# Side-chain changes in a minibinder against the Smr domain of MutS2

The binder covered a largely helical surface on the Smr domain of endonuclease MutS2 from Finegoldia magna, where acidic side chains lay among isoleucine, methionine and tyrosine residues. All structures and binding outcomes described here were computed, not measured.

Target sequence: IDLRGKNIEEAIYELDKYIDDCVIVGLKKVNIIHGKGTGMLRKGIREYLRSDKRVKKIEDAGYNEGGLGATFIYLK

Starting binder, 72 residues: MTVEERVRVGRKIRVPALRGKPGFSEELAHRVFDEAVAKAREKGLIKTRDDVEIQIAIIVNHIRKAVRRAAQ

Modelled complex:
């Protein structure tokens, strides 16, 4: 899912709905593109994910997978 | 504004903005807000102005979900 250019509240709203859909269809690994920017969107998204019960693990993206502009998560 | 004033303003402004949605109650929304703030403080997540912005955005989402569940 690509959340670049969104404010933190919009991004969390869309991400929440997207994760619900992923759980329903059984996707276990999800790529989240938030960008680097000032780091605020990245920080907000990762903080939200740390508090989310649907999320098993949060993983940094490799340099050829988006680096600091992306995050991978594993769903329960 | 101080970090504490920002939290208080967020509670005062953002919680009533959800009024009118099915399942909304002032009591439910304030309870979810206050519990989430308490947890965030306990974890050391409310230290700066930017921290408050992030936590308010997360809490608004928690309230939306709680209101939706109450409407079912």
């Amino acid at each position: 899912i690509d959340l670049r250019g969104k404010n933190i509240e919009e991004a969390i709203y869309e991400l929440d709905k997207y994760i619900d859909d992923c759980v329903i269809v059984g996707l276990k690994k999800v790529n989240i593109i938030h960008g680097k920017g000032t780091g605020m969107l990245r920080k907000g998204i990762r903080e939200y994910l740390r508090s989310d019960k649907r999320v098993k693990k949060i993983e940094d993206a490799g340099y050829n997978e988006g680096g600091l502009g992306a995050t991978f998560i594993y769903l329960k | 504004m101080t970090v504490e004033e920002r939290v208080r303003v967020g509670r005062k402004i953002r919680v009533p903005a959800l009024r009118g949605k099915p399942g909304f109650s002032e009591e439910l929304a304030h309870r979810v807000f206050d519990e989430a703030v308490a947890k965030a403080r306990e974890k050391g997540l409310i230290k700066t102005r930017d921290d408050v912005e992030i936590q308010i955005a997360i809490i608004v989402n928690h309230i939306r979900k709680a209101v939706r569940r109450a409407a079912q």

Binder helix 3 supplied most of the starting interface. Its Ile54 lay against target Met40, Lys43, Gly44 and Glu47, Ala57 against target Ile8 and Glu9, and Ile58 against target Glu47 and Tyr48. Each variant was built on and compared with the working design, the best up to that point. Residues belong to the binder unless identified as the target's.

## Arg6 to Gln, Leu45 to Lys, Arg64 to His and Val67 to Met

This variant was predicted to bind more tightly than the starting design. In the loop, Lys45 kept leucine's packing against target Glu47 and added a salt bridge to it. His64 retained target Tyr13 but gave up arginine's bridge to target Glu9. Elsewhere, Gln55 gained a hydrogen bond to target Glu47, and Val60 met target Glu9. Positions 6 and 67 made no lasting contact. No change could be credited alone, and all four were carried forward.

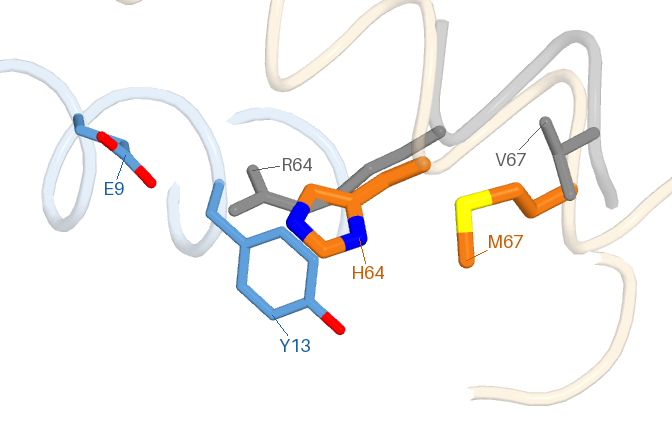
Arg64 to His and Val67 to Met with target Glu9 and Tyr13, showing old side chains in gray, new ones in orange and target residues in blue. Dashes in these pictures mark polar contacts in a single prediction; the description keeps to bonds found in a majority of the models.

## Arg14 to His, Asp51 to Ser and Arg68 to Tyr

In short, these changes left predicted binding about the same. They removed salt bridges to target Glu9, Lys43 and Asp16, respectively, and only His14, in helix 1, stayed in contact. Those charge pairs may have contributed little overall. The working design was kept.

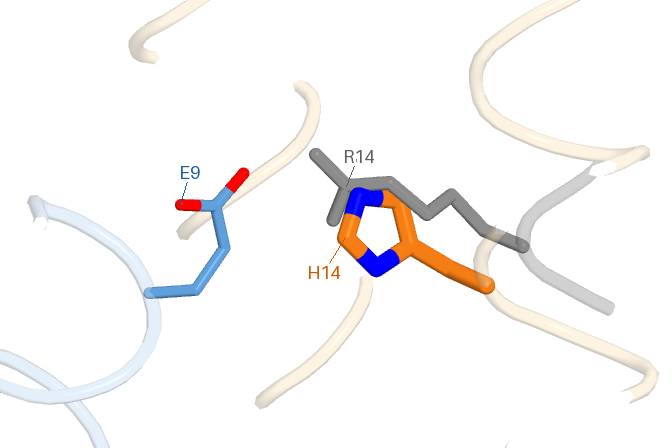
Arg14 to His with target Glu9.

## Lys45 to Arg, Asp50 to Gly, Glu53 to Met and Ile54 to Val

Compared with the working design, this variant showed a large loss of computed affinity. It could not be placed reliably on the target. Valine may have underfilled the space beside target Gly44, while glycine removed a side chain that had rested on target Met40.

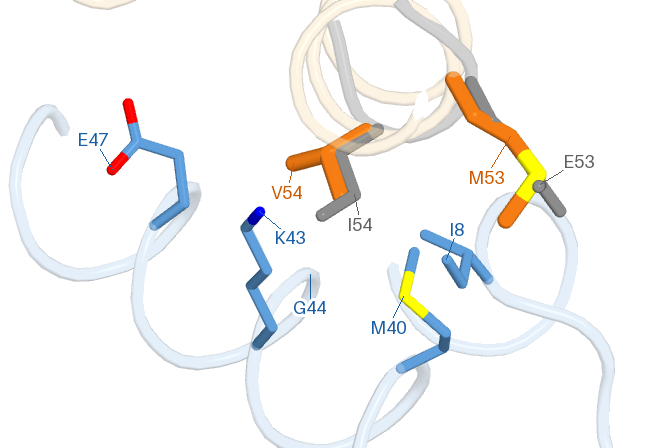
Ile54 to Val and Glu53 to Met with target Ile8, Met40, Lys43, Gly44 and Glu47.

## Gln55 to Arg, Ala57 to Leu, Val60 to Tyr and Asn61 to His

Modelling suggested that these changes greatly hindered recognition of the target. Arg55 replaced a hydrogen bond with a salt bridge to target Glu47, and His61 reached target Tyr48. However, Leu57 lost target Glu9, Tyr60 only grazed it, and His64 and Arg68 parted from target Tyr13 and Asp16. The added bulk may have kept helix 3 from lying flat.

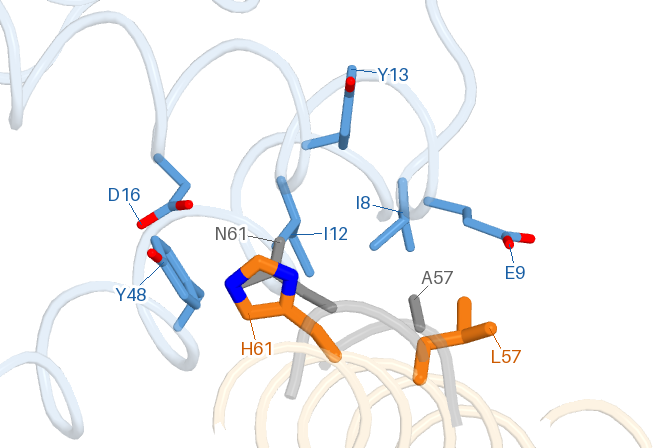
Asn61 to His and Ala57 to Leu with target Ile8, Glu9, Ile12, Tyr13, Asp16 and Tyr48.

## Arg14 to His, Lys45 to Arg and Gln55 to Gly

The predicted effect on binding was strongly unfavorable, and no dependable complex emerged. Lys45 and Gln55 had both engaged target Glu47. Glycine could not supply glutamine's hydrogen bond and may also have destabilized helix 3.

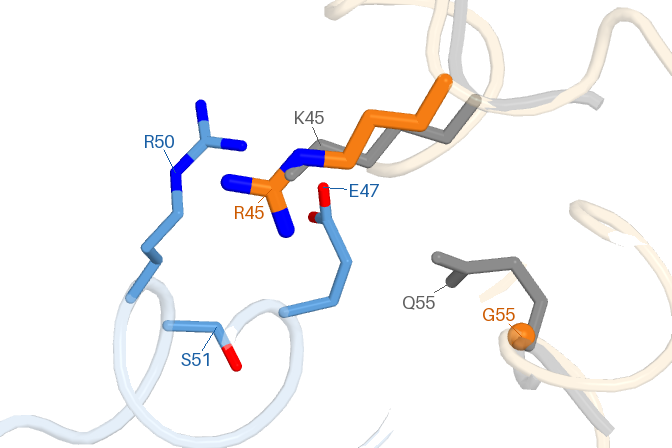
Lys45 to Arg and Gln55 to Gly with target Glu47, Arg50 and Ser51.

## Ile54 to Leu

With this single change, modelled affinity fell sharply, and the binder's placement became uncertain. Leucine matches isoleucine in size and hydrophobicity but branches one carbon farther from the backbone. The patch formed by target Met40, Lys43, Gly44 and Glu47 therefore appeared to select for shape.

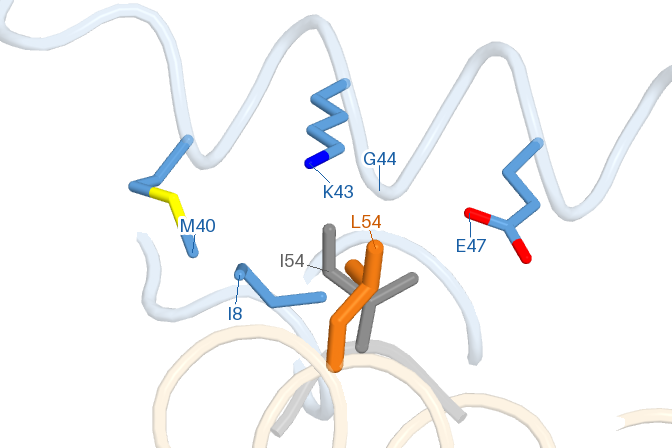
Ile54 to Leu with target Ile8, Met40, Lys43, Gly44 and Glu47.

## Lys45 to Tyr, Ile58 to Leu, Asn61 to Tyr and His64 to Val

This variant was predicted to bind far more loosely, with no well-defined arrangement on the target. Tyr45 could not preserve the salt bridge to target Glu47, and Tyr61 may have crowded target Ile12 and Asp16, where asparagine had fitted.

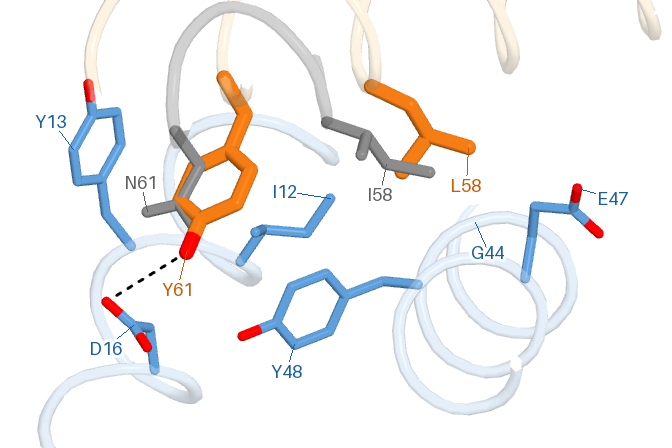
Asn61 to Tyr and Ile58 to Leu with target Ile12, Tyr13, Asp16, Gly44, Glu47 and Tyr48.

## Ala57 to Asp, Asn61 to His and Lys65 to Asn

The expectation here was much worse binding. Asp57 put a negative charge beside target Glu9, and Asn65 gave up lysine's salt bridge to target Asp16. His61 again reached target Tyr48 while His64 and Arg68 lost their contacts. A poorer charge match to this acidic stretch probably contributed.

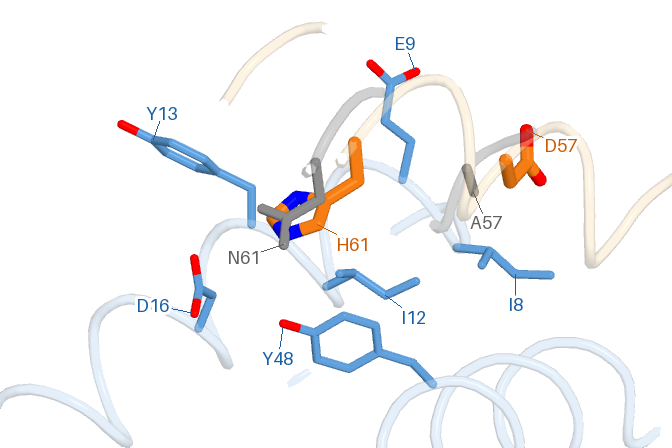
Asn61 to His and Ala57 to Asp with target Ile8, Glu9, Ile12, Tyr13, Asp16 and Tyr48.

## Glu53 to Trp

Relative to the working design, the binder carrying Trp53 lost predicted affinity. Glutamate had only brushed target Ile8 and Met40, whereas tryptophan settled against that isoleucine. The contacts did not explain the loss.

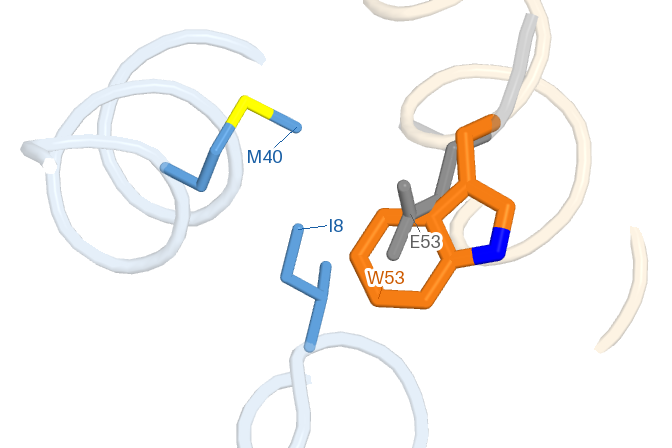
Glu53 to Trp with target Ile8 and Met40.

## Asp50 to Ser, Ala57 to Leu, Val60 to Glu and Lys65 to Thr

The model indicated severely impaired recognition and gave no trustworthy bound structure. Glu60 may have repelled target Glu9, which valine had contacted, and Thr65 lacked the charge to pair with target Asp16. Leu57 also added bulk near target Ile8.

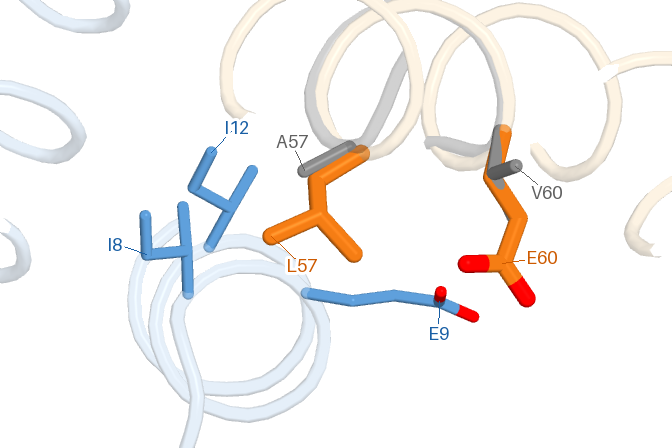
Ala57 to Leu and Val60 to Glu, overlaid on the working design's pose, with target Ile8, Glu9 and Ile12.

## Asp51 to Glu, Gln55 to His, Ala57 to Ile and Arg68 to Tyr

The computed effect of this set was highly unfavorable, and its contacts could not be assigned. Tyr68 had appeared earlier in a neutral variant, so likelier causes included crowding of target Ile8 and Glu9 by Ile57 and disruption of the hydrogen bond to target Glu47.

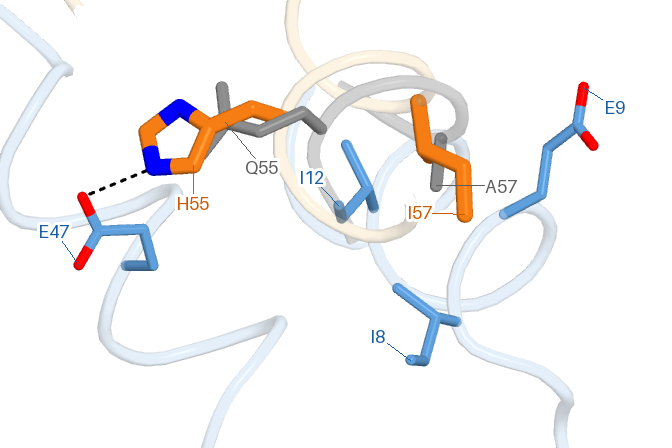
Ala57 to Ile and Gln55 to His with target Ile8, Glu9, Ile12 and Glu47.

## Lys12 to Glu, Val15 to Ile and Asp51 to Gln

With these changes, predicted affinity rose. Positions 12 and 15 in helix 1 had no persistent target contact before or after, and Gln51 lost aspartate's salt bridge to target Lys43. That bridge thus seemed dispensable, although the contacts left the gain unexplained. This variant became the working design.

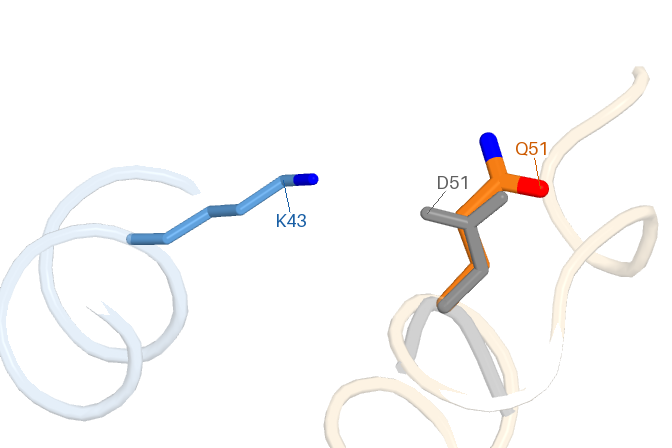
Asp51 to Gln with target Lys43.

## Ala57 to Val, Ile58 to Ala and Asn61 to Glu

Far looser binding than the new working design was predicted, without a reliable docked position. Ala58 removed most of the side chain that had covered target Glu47 and Tyr48, and Glu61 may have been repelled by target Asp16.

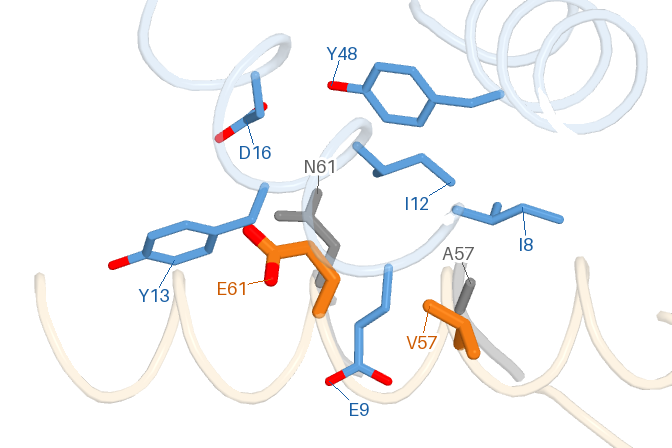
Asn61 to Glu and Ala57 to Val, overlaid on the working design's pose, with target Ile8, Glu9, Ile12, Tyr13, Asp16 and Tyr48.

## Asp50 to Asn, Glu53 to Asp and Val60 to Leu

In brief, modelled binding was worse. Asn50 still rested on target Met40, but the shorter Asp53 lost the packing that glutamate now made with target Ile8 and Met40. Leu60 only skimmed target Glu9. Reduced packing at either site could have accounted for the decline.

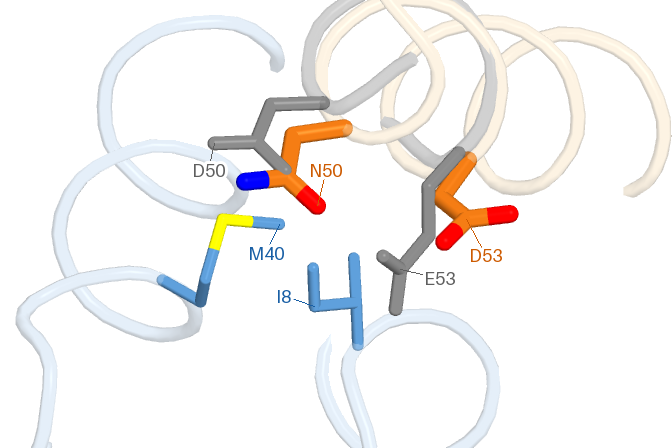
Asp50 to Asn and Glu53 to Asp with target Ile8 and Met40.

## Arg14 to Phe, Leu18 to Ile and His64 to Gln

Against the working design, this variant showed a large drop in expected affinity. Phe14 touched target Glu9 without a salt bridge, Val60 lost that residue, and Gln64 scarcely reached target Tyr13. Position 18 remained outside the interface. Histidine's ring may have suited the tyrosine better, though its role was not isolated.

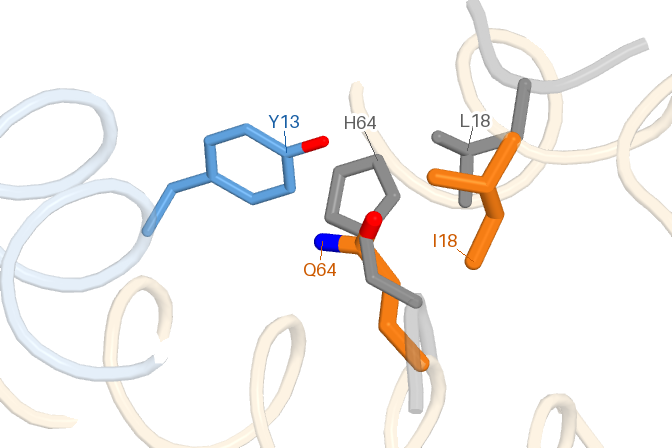
His64 to Gln and Leu18 to Ile with target Tyr13.

## Arg14 to Phe, Ala57 to Ser, Ile58 to Arg and Asn61 to Gly

The calculations suggested much poorer recognition and left the binding geometry unresolved. Arg58 introduced a long, charged side chain where isoleucine had met target Tyr48. Gly61 probably sacrificed both helix stability and contact with target Ile12 and Asp16.

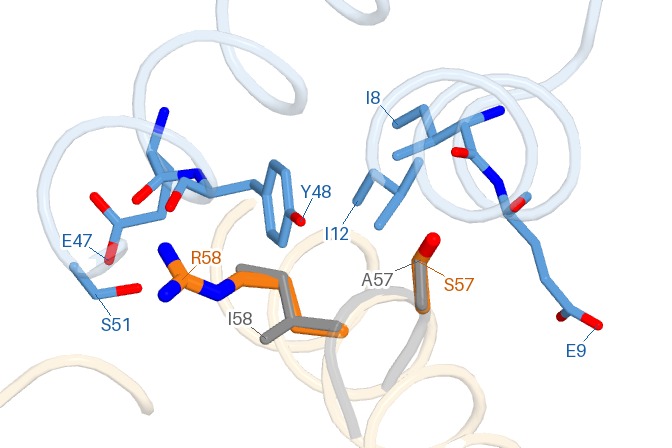
Ala57 to Ser and Ile58 to Arg, overlaid on the working design's pose, with target Ile8, Glu9, Ile12, Glu47, Tyr48 and Ser51.

## Gln55 to Ile

The predicted effect of this change was unfavorable. Isoleucine lost glutamine's hydrogen bond to target Glu47 and made no stable contact in return, while Lys45 came near the like-charged target Arg50. As a lone change, it supported a useful role for that hydrogen bond.

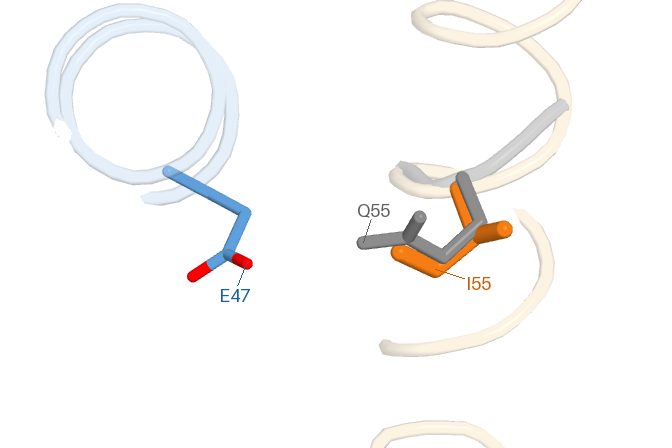
Gln55 to Ile with target Glu47.

## Asp50 to Glu, Glu53 to Ile, Ile54 to Pro and Ile58 to Glu

With these changes, computed affinity fell steeply, and no credible complex was obtained. Both central isoleucines were gone: proline probably distorted helix 3, and Glu58 would have faced the negative charge of target Glu47.

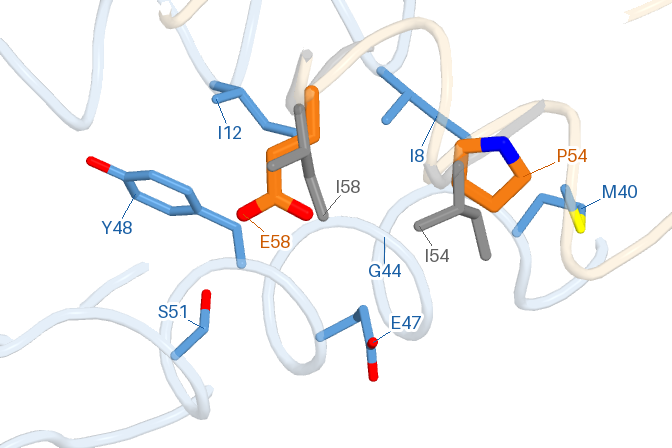
Ile54 to Pro and Ile58 to Glu, overlaid on the working design's pose, with target Ile8, Ile12, Met40, Gly44, Glu47, Tyr48 and Ser51.

## Ile13 to Ser

This variant was predicted to bind more tightly than the working design. Neither side chain at this helix 1 position contacted the target consistently, so the benefit was presumably indirect. The change was retained.

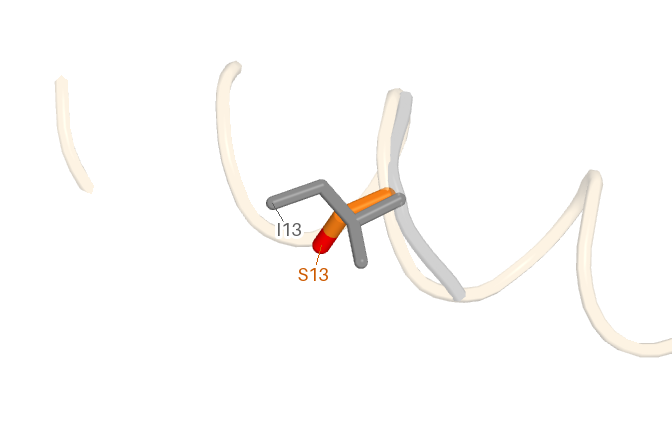
Ile13 to Ser, with no target residue near enough to draw.

## The final design and the target's preferences

The Ser13 variant was the best overall, with far better predicted binding than the start. It combined Arg6 to Gln, Lys12 to Glu, Ile13 to Ser, Val15 to Ile, Leu45 to Lys, Asp51 to Gln, Arg64 to His and Val67 to Met, and its interface was modelled with confidence.

Final binder: MTVEEQVRVGRESRIPALRGKPGFSEELAHRVFDEAVAKAREKGKIKTRDQVEIQIAIIVNHIHKAMRRAAQ

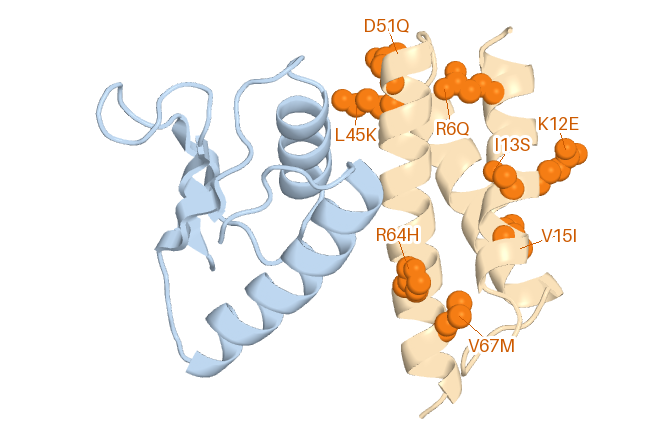
The final complex, with the target in pale blue, the binder in pale orange and side chains that differ from the start as orange spheres.

The predictions favored a closely fitted helix 3, with isoleucine at position 54 over target Met40 and Gly44, where even leucine was a poor substitute. They also favored small Ala57 against target Ile8 and Glu9, hydrophobic Ile58 against target Tyr48, and compact, neutral Asn61 against target Ile12 and Asp16. Every variant altering these three fared far worse, although none was changed alone.

Around this core, the preferred designs met target Glu47 with positive Lys45 and hydrogen-bonding Gln55, target Asp16 with Lys65, and target Tyr13 with His64. Asp50, Glu53 and Val60 added packing. The salt bridges from Arg14 and Arg68 seemed less critical, and the one from position 51 was expendable. Positions without target contact, such as 13, also mattered.

The predictions argued against extra bulk at positions 57, 60 and 61, acidic side chains facing target Glu9, Asp16 or Glu47, and glycine or proline within helix 3.